# Mutating a minibinder against a DUF2203 family protein

The target is a DUF2203 family protein from Paenibacillaceae.

Target sequence: MMNKRYTLEEANELLPTIKQELRQLQRMAEELEDHYTAYRKVKVIYQDGQGDALFEMESRLDFMQMELNLYIENFSRKGVLIKMIHPGLVDFPAILDGEEVLLCWQEGEPHITHYHSWTEGFMGRKPHPEA

Starting binder sequence: MDMAEKLKYVVEKIKDKDPRYKADDRVPAVVFVNIDGELYVMEVEIPEELAEEFKEELSKELGISPDNIIVKKAF

The two are predicted to dock like this:
Amino acid sequence: MMNKRYTLEEANELLPTIKQELRQLQRMAEELEDHYTAYRKVKVIYQDGQGDALFEMESRLDFMQMELNLYIENFSRKGVLIKMIHPGLVDFPAILDGEEVLLCWQEGEPHITHYHSWTEGFMGRKPHPEA
Amino acid sequence: MDMAEKLKYVVEKIKDKDPRYKADDRVPAVVFVNIDGELYVMEVEIPEELAEEFKEELSKELGISPDNIIVKKAF
């Protein structure tokens, strides 16, 4: 999986699936952040964190974090690199003119149209010649 | 530079300036940053023992309260 290389066509064929999975990941992350925020407020009140309510909140946070991490792994299984979860920024390993590059998709773009080198990153992305 | 790009830049700046972030015992962590009501989320690999220091450095570099930052290990 970690050695998968995508053609531009293969990456764009997968993109609808990636968009759907990323949206679900973003919703899970948002919900987790909301629960952490609520937990911080309650923890301040209890000072030493010894109540049954704190234990239950901590347990739920641990479970939600584990679910988030397992969902992130689904991208790794496809060999797809998440550079940013929110806003979405996703790279697909590829080869262009014999050089290893990353096909780059930014959330909001209807298709993958850009690439960059591994060293230049998103800031150095260029239009793909086949797009 | 948009804020997502600034966040990524700041994260790498912090990690490049302190060799402790290059340790072999790095673990995945998820970083949540709230800036002006907008949520930003990314994954980083850092030593677990540096998570609170990383949060404080990120707070300083972004110019926001640490209360708007959550750093939580992935596993």

All structures and effects on binding described here are computed, and none has been measured experimentally.

## Strand 1 and helix 1

Step 1. How does N34R, on the binder's first strand, change binding?

Prediction: It boosts binding. N34 only grazes the target's E33, whereas arginine forms salt bridges with E33 and D34. Its length and positive charge likely suit this acidic stretch of helix. The mutant becomes the baseline, the best design so far.

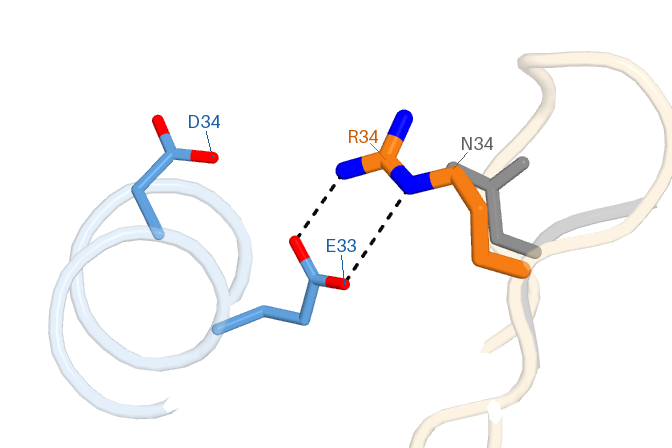
N34R beside target E33 and D34, with the old side chain gray, the new one orange and target residues blue. Throughout, dashed lines are the polar contacts of just the one model drawn; the text goes by what most predictions agree on, which may be fewer bonds.

Step 2. With K8L in helix 1, would the binder hold the target more firmly?

Prediction: Yes, more firmly. Lysine rests against target M84, and leucine keeps that contact while adding F122. These nonpolar neighbors probably prefer an uncharged partner. K8L joins the baseline.

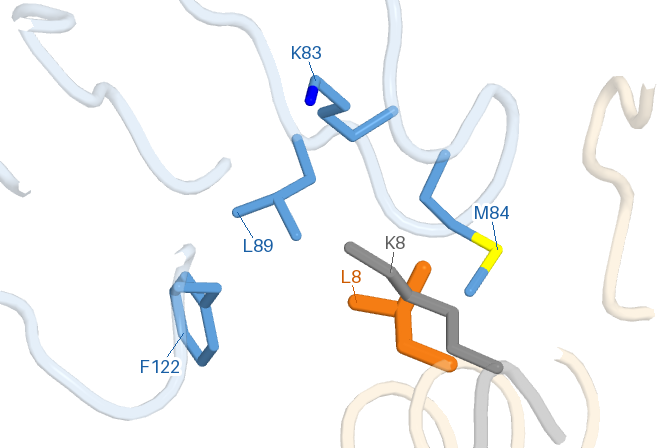
K8L with target K83, M84, L89 and F122.

Step 3. Does E5L, on the same helix, compromise binding?

Prediction: No, binding is intact but no stronger. Both side chains lie against target F122 and M123. Binder M1 gains contacts with target P87, L89 and Q106, to no evident benefit. The baseline keeps E5.

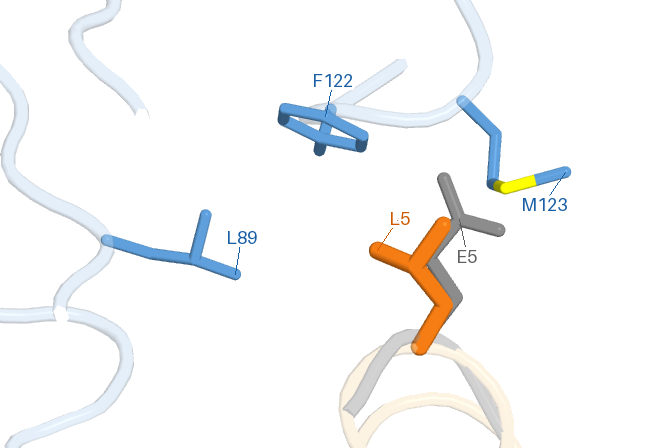
E5L with target L89, F122 and M123.

## The C-terminal region and helix 1

Step 4. What does A74S, in the binder's terminal loop, do to binding?

Prediction: It leaves binding about as is. Serine keeps alanine's backbone hydrogen bond to target N69 and adds further hydrogen bonding and packing there. A hydrogen bond may gain little when it replaces one to water. A74 stays.

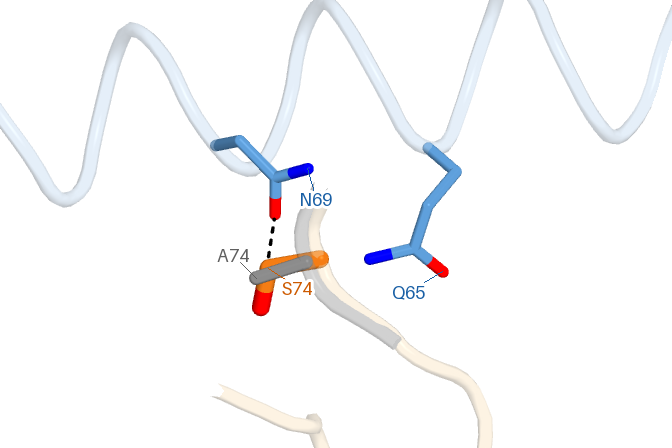
A74S with target Q65 and N69.

Step 5. Would E5W in helix 1 give the binder a firmer hold?

Prediction: No, about as firm as before. Tryptophan touches target F122 and M123, as glutamate does, and adds a hydrogen bond to Q106. Neither the ring nor the bond brings a clear advantage, so the mutation is set aside.

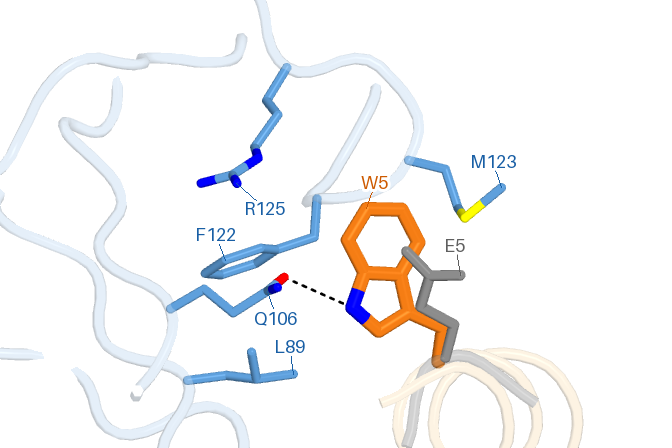
E5W with target L89, Q106, F122, M123 and R125.

Step 6. Is binding compromised by I69E in the binder's third strand?

Prediction: Yes, it is compromised. The backbone of I69 hydrogen-bonds to target R40, while glutamate makes no lasting target contact. Because the lost bond belongs to the backbone, the effect may be indirect, with isoleucine helping to hold the strand in place. I69 stays.

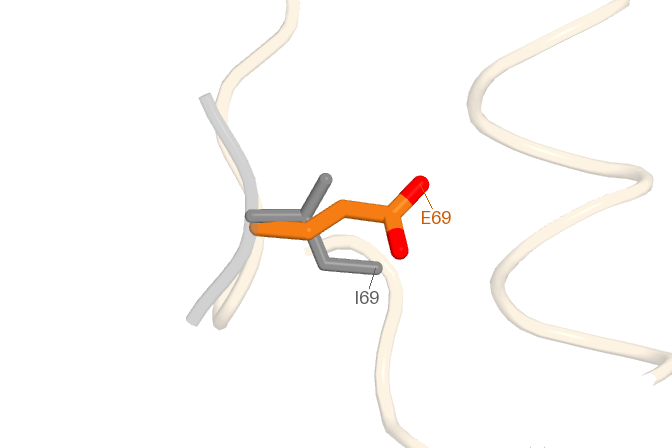
I69E, with no target residue close enough to be drawn.

Step 7. How does the charge reversal K73E, farther along that strand, affect binding?

Prediction: It leaves binding much the same. Lysine only brushes target Q65 and N69, and glutamate brushes Q65 alone. With so little contact, charge seems unimportant here. The baseline keeps K73.

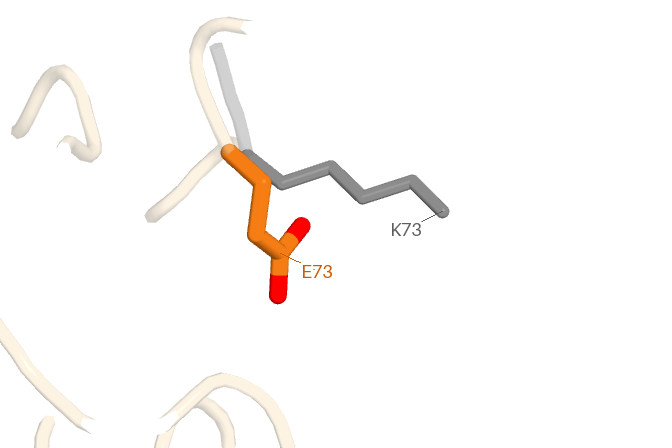
K73E, with no target residue near enough to show.

Step 8. If helix 1 carried A4L, would the binder grip more tightly?

Prediction: No, about as tightly as before. Alanine sits against target P87, and leucine also reaches M84 and F122. The contacts do not explain why this broader packing fails to help. A4 stays.

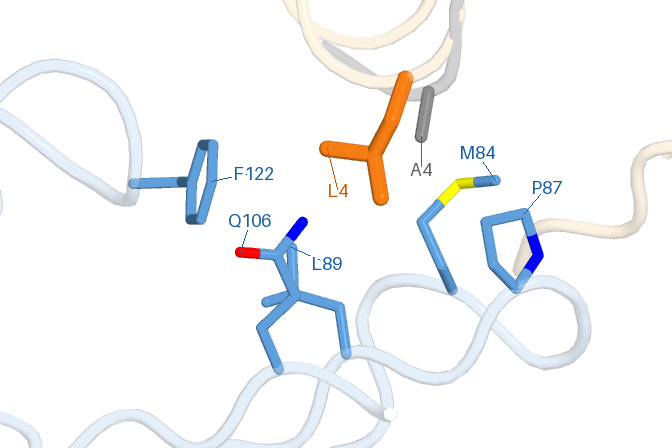
A4L with target M84, P87, L89, Q106 and F122.

## Strands 1 and 2

Step 9. Does V30Y in the binder's first strand compromise binding?

Prediction: No, binding is essentially unchanged. Valine touches target L68. Tyrosine spreads across Q65, L68, N69 and I72 of that helix and hydrogen-bonds to N69. The cost of burying polar groups may offset the added contact. V30 stays.

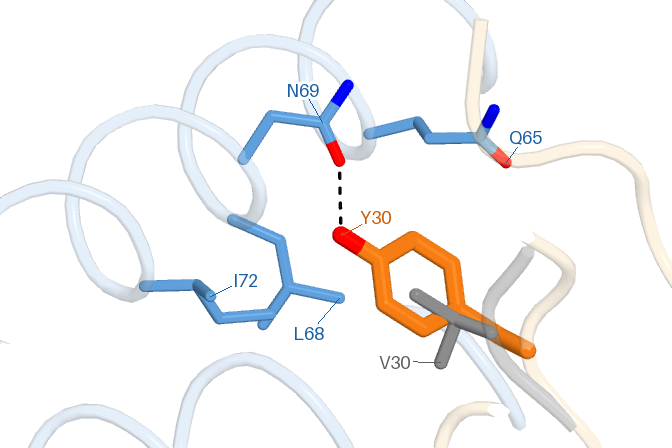
V30Y with target Q65, L68, N69 and I72.

Step 10. What is the effect on binding of L39I in the binder's second strand?

Prediction: It erodes binding. Leucine lies against target E30 and E33, but isoleucine retains only E33. The two residues are isomers, which points to shape: branching nearer the backbone may leave E30 out of reach. The baseline keeps L39.

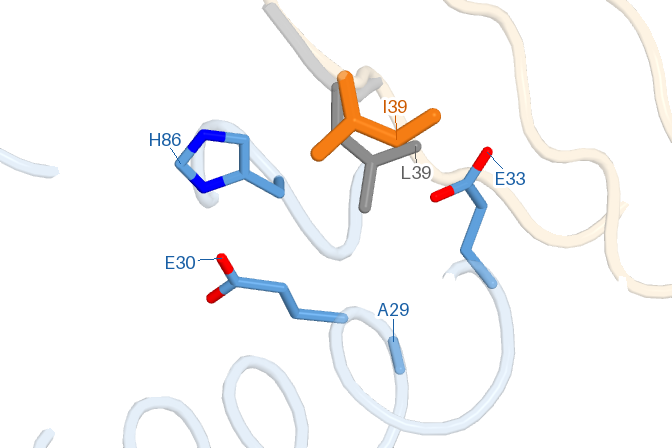
L39I with target A29, E30, E33 and H86.

Step 11. With E43I on the same strand, would the binder hold on more firmly?

Prediction: Yes, more firmly. Glutamate hardly meets target I72. Isoleucine nestles among I72, I82 and I85, and its backbone hydrogen-bonds to that of target K83. It probably fits this hydrophobic patch better than a charged residue does, letting the binder and target strands pair further. E43I joins the baseline.

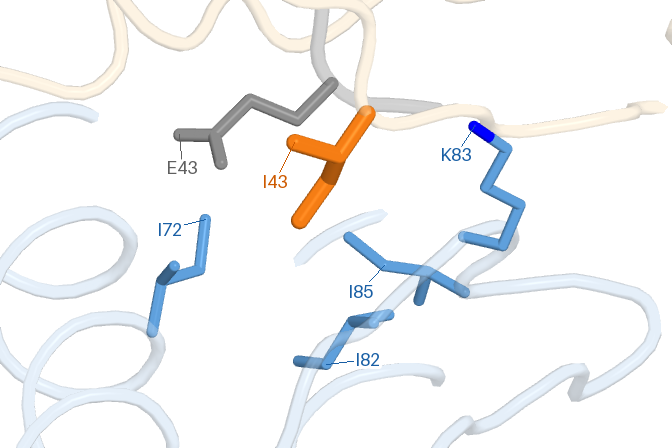
E43I with target I72, I82, K83 and I85.

Step 12. Does V41L, also on strand 2, compromise binding?

Prediction: Yes, severely. Like valine, leucine contacts target A29, I85 and H86 and forms backbone hydrogen bonds with I85 and H86. Elsewhere, target Q65 loses contact with binder K72 and gains a hydrogen bond to the backbone of binder K73. These changes do not explain so large a drop. The site may be too tight for leucine, or may depend on valine's preference for strands. V41 stays.

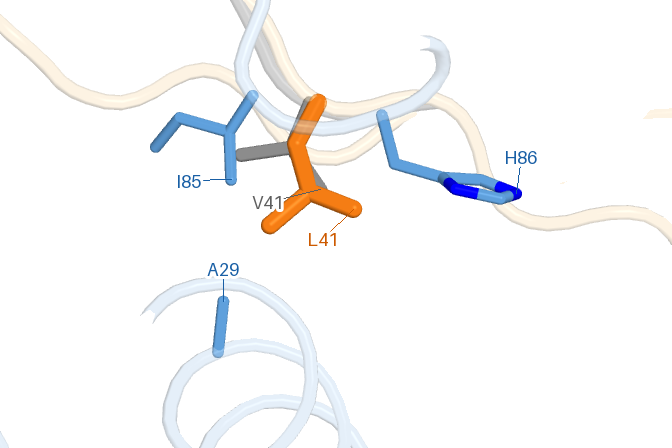
V41L with target A29, I85 and H86.

## Helix 1, the terminal loop and the acidic patch

Step 13. How does E5S in the binder's first helix alter binding?

Prediction: It leaves binding about as is. In the current baseline, glutamate rests on target F122, whereas serine only skims F122 and M123. With leucine and tryptophan also neutral, this side chain appears to contribute little. E5 stays.

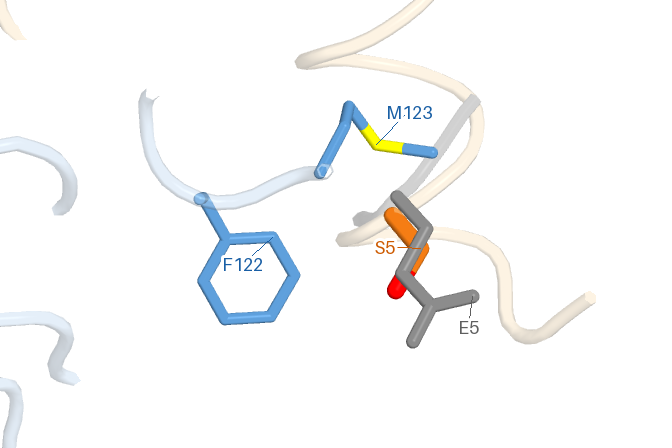
E5S with target F122 and M123.

Step 14. Would F75Y, at the binder's C-terminus, make its hold firmer?

Prediction: No, about as firm as before. Either ring makes only glancing contact with target N69, and the added hydroxyl finds no steady partner on the target. The baseline keeps F75.

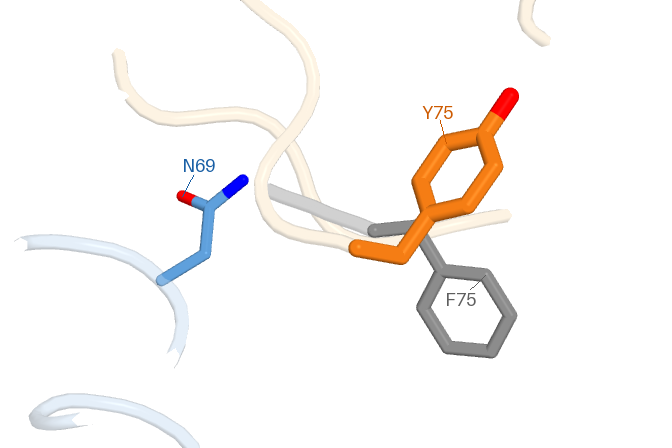
F75Y with target N69.

Step 15. Is binding compromised by L39R in the binder's second strand?

Prediction: No, it stays about level. Arginine preserves leucine's packing against target E30 and E33 and adds salt bridges to E30, E33 and D34. However, binder V41 loses target A29, and binder K72 loses target Y36 and Q65. These losses may cancel the gain, or binder R34 may already satisfy the acidic patch. L39 stays.

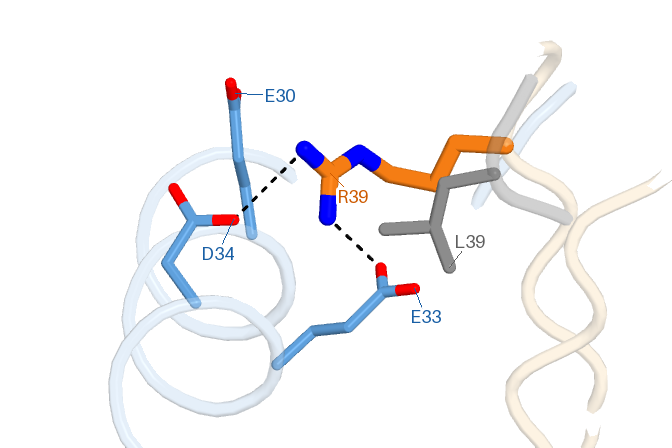
L39R with target E30, E33 and D34.

Step 16. What does the loop mutation A74S do to binding now that the baseline carries E43I?

Prediction: It again leaves binding about as is. Here alanine and serine both merely graze target N69, without the hydrogen bonds of step 4. The mutation is not carried forward.

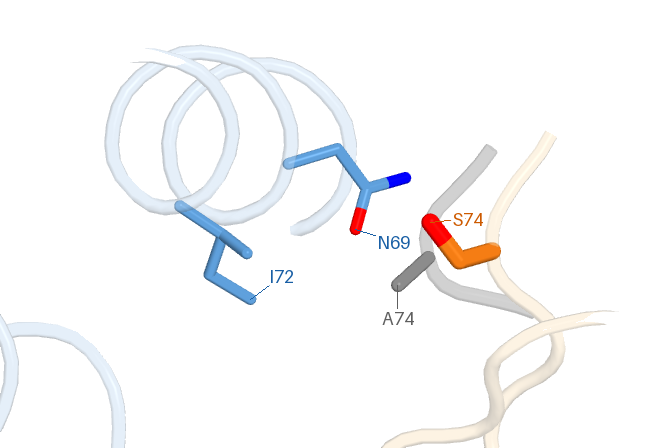
A74S with target N69 and I72.

## The whole interface

The best design in the series combines N34R, K8L and E43I. It is predicted to bind far better than the starting design, and its interface is modeled with confidence.

Final binder sequence: MDMAEKLLYVVEKIKDKDPRYKADDRVPAVVFVRIDGELYVMIVEIPEELAEEFKEELSKELGISPDNIIVKKAF

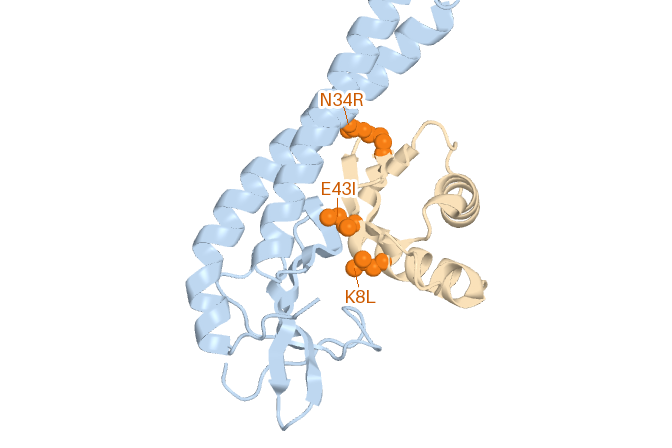
The final complex, with the target pale blue, the binder pale orange and the side chains that differ from the start as orange spheres.

The predictions favor a binder whose second strand pairs with the target's backbone at K83, I85 and H86. On that binder strand, they favor compact valine at 41, isoleucine at 43 to meet the target's isoleucine cluster, and a side chain at 39 that reaches both target E30 and E33, as leucine and arginine do. They also favor arginine at binder position 34, facing target E33 and D34, and nonpolar leucine at 8, against target M84 and F122.

The mutations to avoid, by these predictions, are V41L above all, then L39I and I69E. Binder positions 4, 5, 30, 73, 74 and 75 tolerate the substitutions tried, but even those that add contacts bring no clear gain in predicted binding.